User: The target is a cupin domain-containing protein from Ruegeria haliotis.

Target sequence: MKQPQKLNPNGPAGALESITVVDPATVTDGKAVETGASYMGDDGDSLLVGIWDCTPYAEVFMAEAEGYPADEFCQVLQGSVTLTAADGTAQTFSAGDSYVLNKGWCGEFRVNEPFRKYYVMAA

Starting nanobody, numbered sequentially along the chain: QVQLVESGGGLVQAGGSLRLSCAASGRTYYIIRMGWFRQAPGKERESVAAIGRSGRTIHYADSVKGRFTISRDNSKNTVYLQMNSLKPEDTAVYYCAAALFGGGYSESDFDYWGQGTQVTVSS

Predicted structure:
Amino acid sequence: MKQPQKLNPNGPAGALESITVVDPATVTDGKAVETGASYMGDDGDSLLVGIWDCTPYAEVFMAEAEGYPADEFCQVLQGSVTLTAADGTAQTFSAGDSYVLNKGWCGEFRVNEPFRKYYVMAA
Amino acid sequence: QVQLVESGGGLVQAGGSLRLSCAASGRTYYIIRMGWFRQAPGKERESVAAIGRSGRTIHYADSVKGRFTISRDNSKNTVYLQMNSLKPEDTAVYYCAAALFGGGYSESDFDYWGQGTQVTVSS
């Protein structure tokens, strides 16, 4: 039986590790330098749960590449991100905000400033 | 969004060894399990081995246990299948597969598939 696990915004044991989530082929601006931690996401888990931290950059999710890869809940801990849909409609989420992003979504994902979030992903 | 490319197949004598590789590219961070399946002529595709993201969870089909070893190198996004003591019955097309979620080892539990590599074991 798994026990409850407290999420620490600075990572397990207060540290985040270098990770690569962003596909460089979709990047349109800036350079994503990423760190994070995983709380759930091993074999047998139904969700991916963790922390993602990244420098400013932008990438585009296109219909030709099937859009955003999974359903995701995010809680912004630091910084801000702007999601701009294909029709040009933009929303910005900042520290303290939460949002969802669904599988198949198309648009621009723009990290405006050093950014950190909790995430939960399901397929 | 994920591409899987197998290599290392070929012709080998019974009792010999082969090492298969599967390189993943694209948005590979979300993959929680990778594995190998095989399909002999006239048969259904069957699970051979699977490994979880952390390397802690490993599954083998009974027919290959003790002879095959699955491993992964996360720095290269690559999973390996070391096949020892090969038998003519191991002759098949071997497919790499990857799963975003789920806990099963059936064909339907995997979301992405490679094109396959032929392994032929001569008597």

Expert: Every structure and binding outcome discussed here is a computational prediction, not a measurement.

User: What do the nanobody mutations Y29->F, F101->W and Y105->S do? Y29 rests against target I19 and V21, F101 against L48 and M121 to A123, and Y105 grazes D43.

Expert: This variant comes out behind the starting design in the prediction. F29 meets target T20, V21, L48, Y119 and M121, W101 meets L47, L48 and A123, and S105 holds no lasting contact. Binder Y30 loses target L48, suggesting that the rings rearrange into a poorer fit.

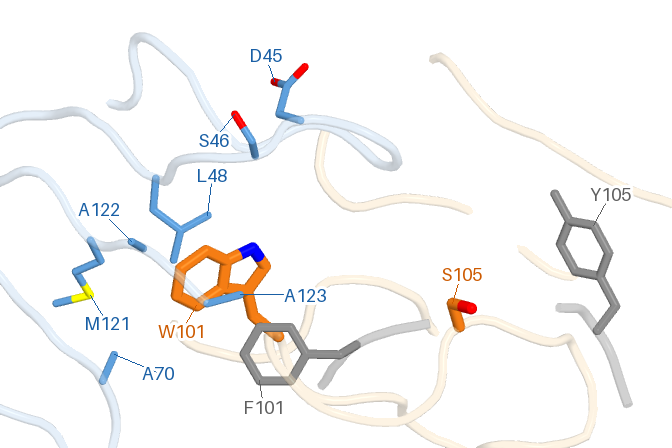
F101->W and Y105->S, old side chains gray and new ones orange, with target residues including L48 and M121 in blue. Throughout, dashed lines are the polar contacts of just the one model drawn; the text follows the consensus of the predictions, so the two can differ.

User: What about G26->K, where CDR1 brushes target D23?

Expert: It is predicted to impair binding severely. No reliable pose emerges, so contacts cannot explain why; the loop may need glycine's flexibility.

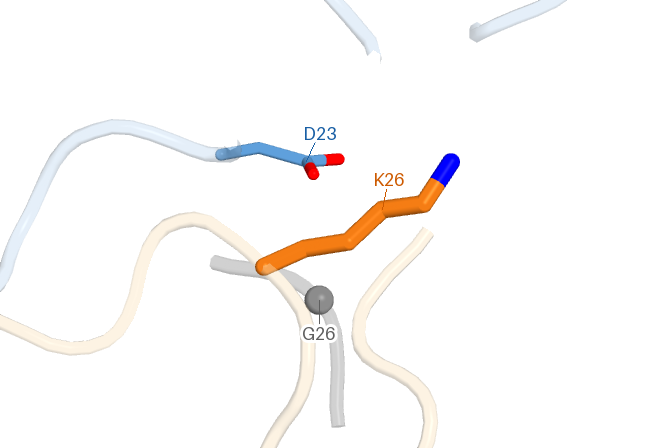
G26->K beside target D23.

User: And R33->W with G103->S? R33 forms a salt bridge with target D43, and G103 skims G44.

Expert: The pair comes out ahead in the prediction and becomes the best design so far. W33 lies against target D43, while S103 has no lasting contact. Binder R53 and S54 gain hydrogen bonds to D43, which may outweigh those lost to target T26 and D42. Neither mutation can be credited alone.

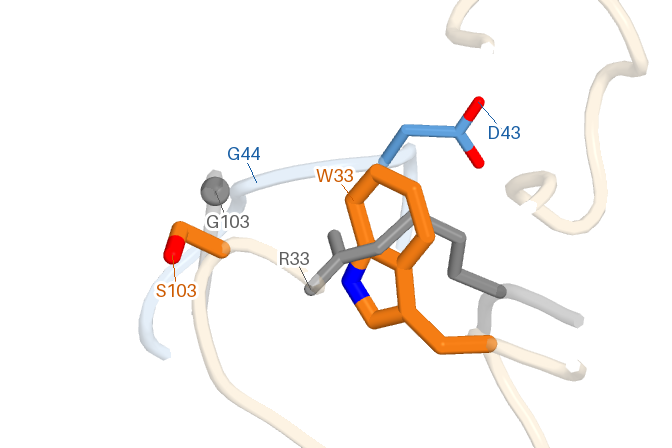
R33->W and G103->S with target D43 and G44.

User: Building on that, what does Y30->F do? Y30 sits against target V21, L48, Y119 and M121.

Expert: Predicted binding is essentially unchanged, so Y30 stays. F30 touches the same residues, suggesting that the hydroxyl adds little on this hydrophobic patch.

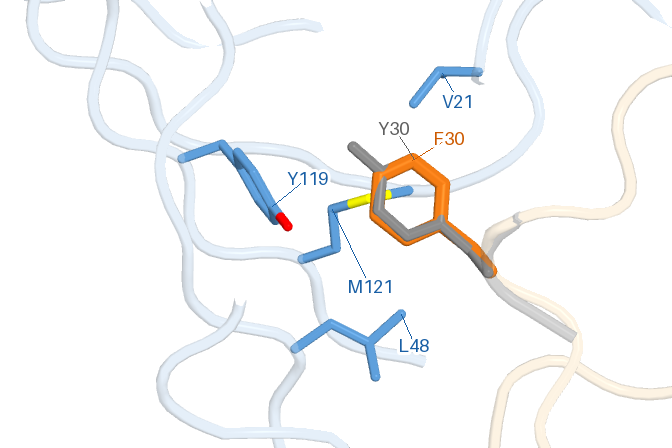
Y30->F with target V21, L48, Y119 and M121.

User: How about G52->Y, S54->F and R56->L in CDR2? S54 hydrogen-bonds to target D43, G52 grazes it, and R56 brushes D42 and D43.

Expert: The variant falls far behind in the prediction, with no dependable pose. Bulky, largely nonpolar side chains probably suit the target's acidic loop poorly at these positions.

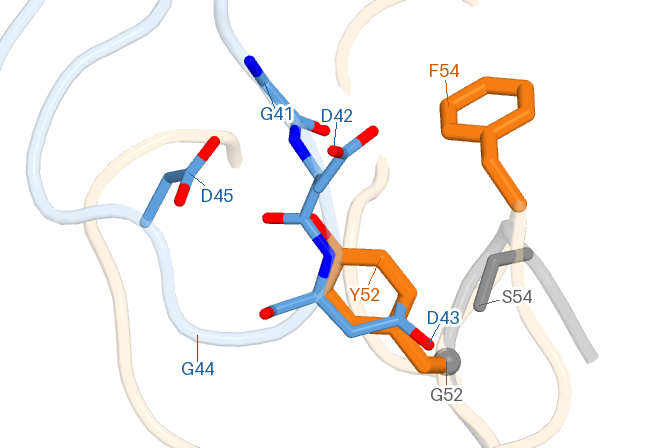
G52->Y and S54->F against target G41 to D45, overlaid on the earlier pose.

User: What happens with I32->R in CDR1? I32 lies against target G41 and L48.

Expert: It is predicted to improve binding and is carried forward. R32 keeps both contacts and hydrogen-bonds to the backbone of target D42 and D45, although binder R53 loses its bond to G41. Arginine's long stem likely replaces isoleucine's packing while its tip reaches backbone carbonyls.

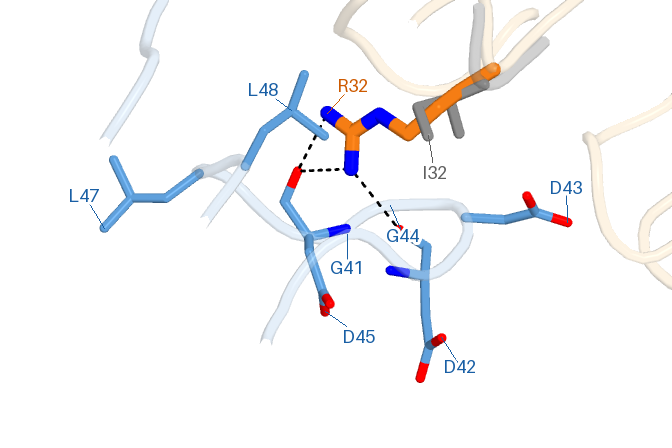
I32->R with target G41 to D45, L47 and L48.

User: And Y30->A with G102->N? Y30 covers the hydrophobic patch, and G102, in CDR3, lightly touches target G44.

Expert: Together they are predicted to impair binding greatly, and the nanobody cannot be placed reliably. Losing the ring is a plausible cause, though N102 may contribute.

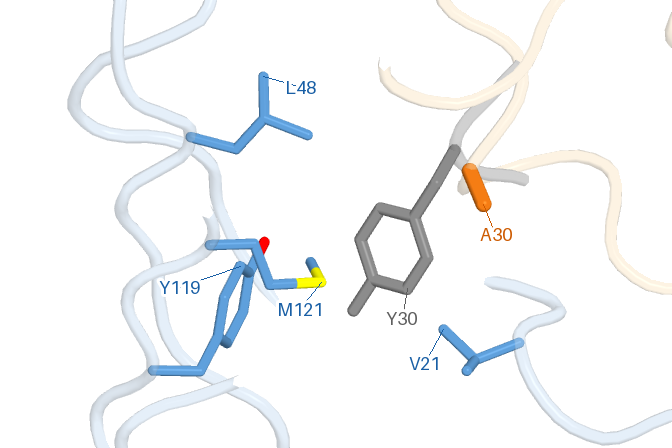
Y30->A with target V21, L48, Y119 and M121.

User: What does Y30->G alone do at that patch?

Expert: It comes out far behind in the prediction, again without a trustworthy pose. Glycine presumably leaves the patch uncovered and loosens CDR1.

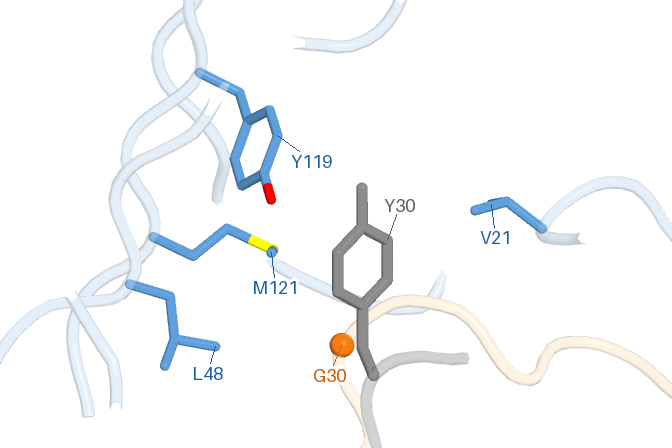
Y30->G with target V21, L48, Y119 and M121.

User: How does W33->N fare, given that W33 leans on target D43?

Expert: It is predicted to impair binding. N33 makes no stable contact, binder R32 loses its bonds to target D42 and D45, and binder D111 loses a salt bridge to target K103. Tryptophan's bulk may brace the surrounding interface.

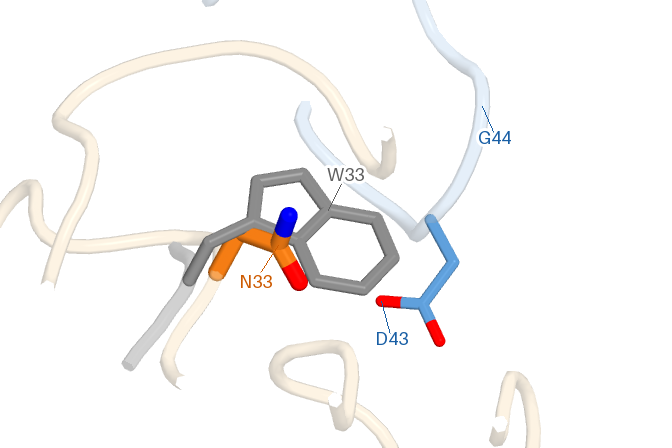
W33->N near target D43 and G44.

User: And Y29->N, where the ring contacts target I19 and V21?

Expert: The prediction puts it far behind, with no convincing pose. Asparagine is probably too small and polar for those aliphatic side chains.

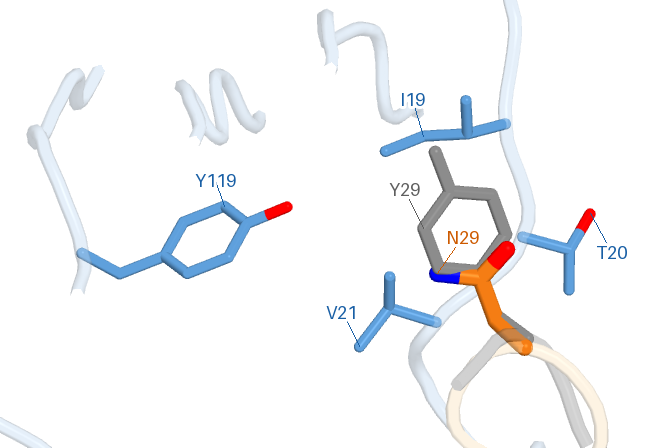
Y29->N with target I19, T20, V21 and Y119.

User: What about R27->Y, R53->P and S54->A? R27 forms a salt bridge with target E59 and rests on F61, while R53 and S54 hydrogen-bond to target D43.

Expert: This variant is predicted to impair binding sharply, and its placement is uncertain. It removes the charge at 27, the backbone NH at 53 and the hydroxyl at 54, any of which could matter.

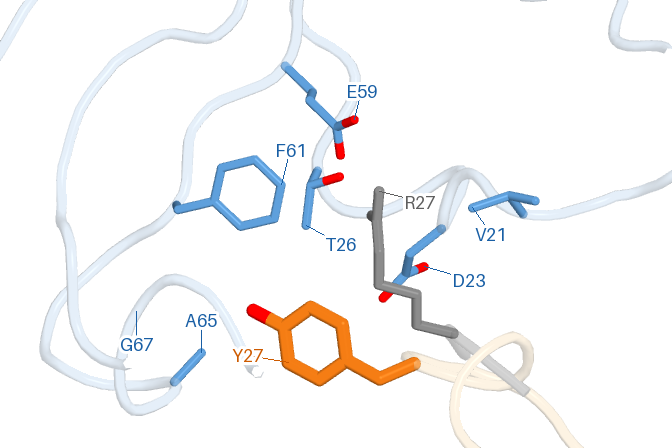
R27->Y with target residues including E59 and F61.

User: And Y30->W with G102->A? Y30 touches target V21, L48, Y119 and M121, and G102 skims G44.

Expert: The pair comes out behind in the prediction. W30 keeps only target V21 and M121, and A102 has no stable contact. Binder R27 gains contacts with target V21 and D23, but binder F101 loses A122 and the salt bridge to target K103 disappears. The larger ring may sit less well in the patch, though its effect cannot be separated from the alanine's.

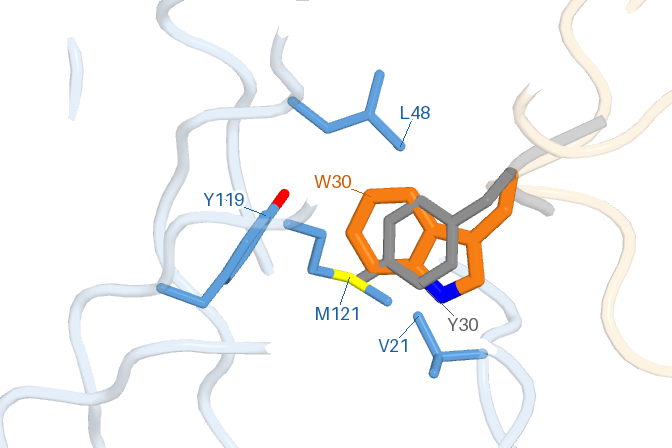
Y30->W with target V21, L48, Y119 and M121.

User: What does R27->K do, at the contact with target E59 and F61?

Expert: It lands far behind in the prediction. K27 keeps the salt bridge but lies against target D23 instead of F61. Charge alone seems insufficient; arginine's flat guanidinium group may fit the aromatic ring better.

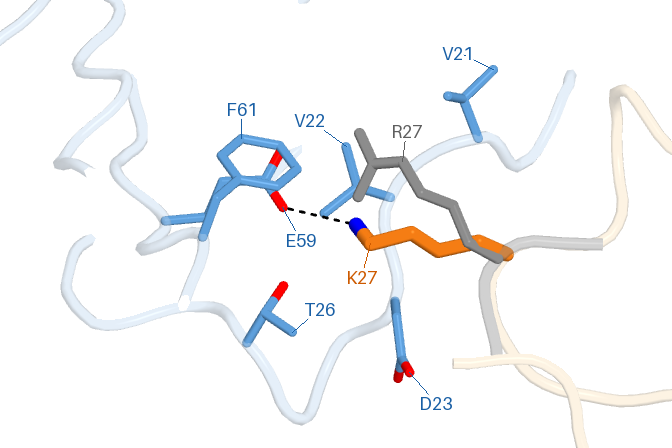
R27->K with target residues including D23, E59 and F61.

User: How about R27->Q at that same contact, together with G102->P beside target G44?

Expert: These mutations are predicted to impair binding heavily. Q27 only grazes target V21, D23 and F61. P102 presses against target G41, D43, D45 and L48 and makes a backbone hydrogen bond with G44, while binder R32 loses its bond to D45 and binder D111 its bridge to K103. The proline's contacts apparently cannot make up for these losses and the missing salt bridge to target E59.

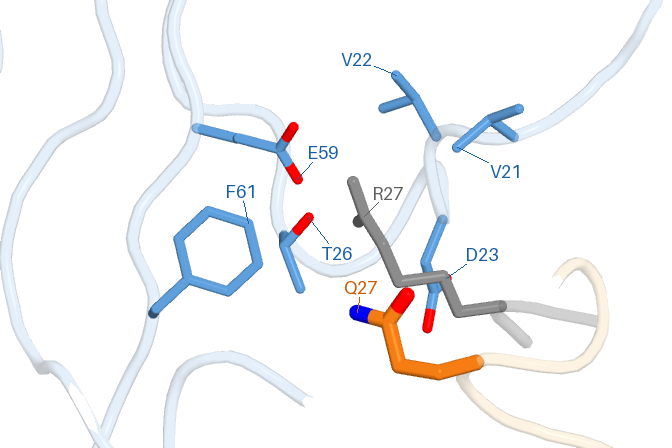
R27->Q with target residues including V21, D23, E59 and F61.

User: What about G26->P, Y30->W and T57->V? G26 brushes target D23, Y30 covers the hydrophobic patch, and T57 rests on target D43.

Expert: The variant comes out far behind in the prediction, with no reliable pose to show why. Proline may distort CDR1, and tryptophan may again fit poorly, but no single mutation can be blamed.

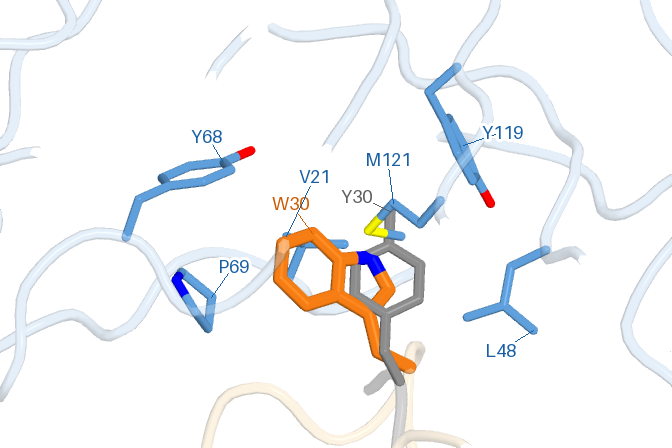
Y30->W with target residues including V21, L48, Y119 and M121.

User: And Y30->F with R53->K and T57->H? Y30 sits on that patch, the backbone of R53 hydrogen-bonds to target D43, and T57 lies against D43.

Expert: This combination is predicted to improve binding and becomes the best design so far. F30 and K53 keep the earlier contacts, while H57 both touches target D43 and hydrogen-bonds to it. Since Y30->F alone changes little, the gain plausibly comes from CDR2, perhaps through that added bond, though K53 and H57 are not tested separately.

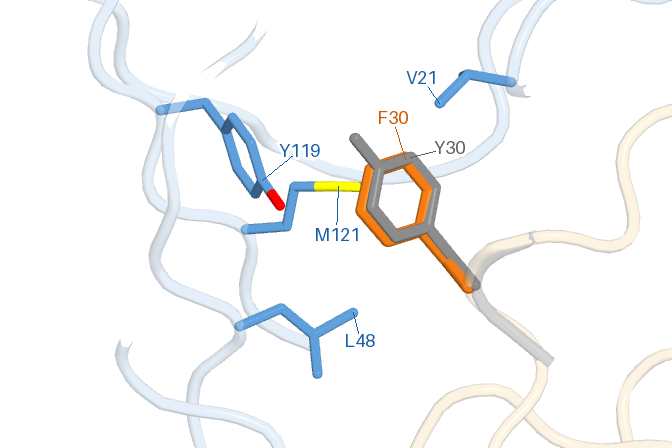
Y30->F with target V21, L48, Y119 and M121.

User: What do S54->K, I58->T and D109->N do? S54 hydrogen-bonds to target D43 through both backbone and side chain, while I58 and D109 have no lasting target contact.

Expert: They put the variant far behind in the prediction. K54 forms a salt bridge with target D42 in place of the bonds to D43, and T58 and N109 still make no stable contact. Binder Q1 also loses its backbone bond to target A65. Serine's close fit to D43 may be worth more than an added charge, although the other mutations could act indirectly.

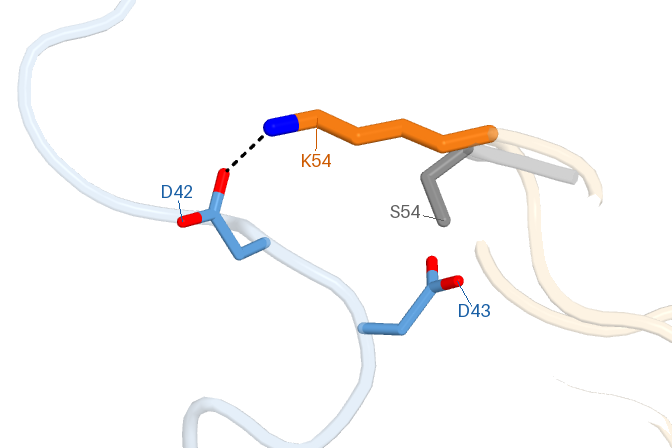
S54->K with target D42 and D43.

User: Which design is best overall, and what does this target want from a binder?

Expert: The best design carries Y30->F, I32->R, R33->W, R53->K, T57->H and G103->S. It comes out far ahead of the start in the prediction, with a confidently modelled interface.

Final sequence: QVQLVESGGGLVQAGGSLRLSCAASGRTYFIRWMGWFRQAPGKERESVAAIGKSGRHIHYADSVKGRFTISRDNSKNTVYLQMNSLKPEDTAVYYCAAALFGSGYSESDFDYWGQGTQVTVSS

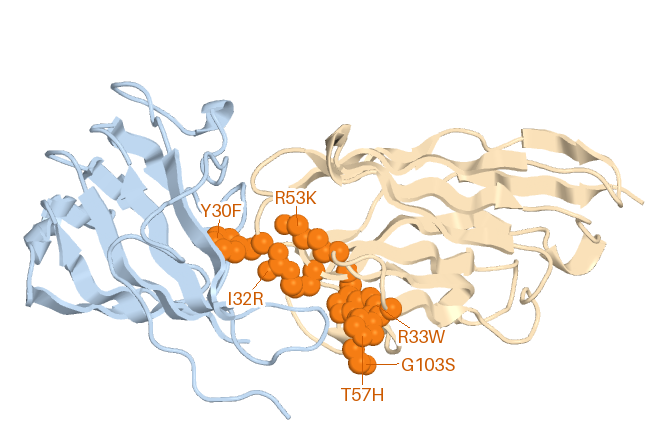
The final complex, target pale blue and binder pale orange, with side chains that differ from the start as orange spheres.

The predictions favor aromatic rings over the target's hydrophobic surface: binder Y29 on I19 and V21, phenylalanine or tyrosine at 30 on V21, L48, Y119 and M121, and binder F101 on S46 to L48 and M121 to A123. Alongside, they favor arginine at 27, which reaches both target E59 and F61, while binder D111 pairs with target K103.

At the target's acidic loop, G41 to D45, they favor well-placed hydrogen bond donors: arginine at 32 for the loop's backbone, and the backbone at 53, serine at 54 and histidine at 57 around D43, with tryptophan at 33 lying against it.

They disfavor small or polar replacements for the rings at 29, 30 and 33, and losing binder G26 or R27, even to lysine. Tryptophan at 30 or 101, bulky residues at 52 and 54, and replacements for G102 also look unfavorable, though these appear only alongside other mutations.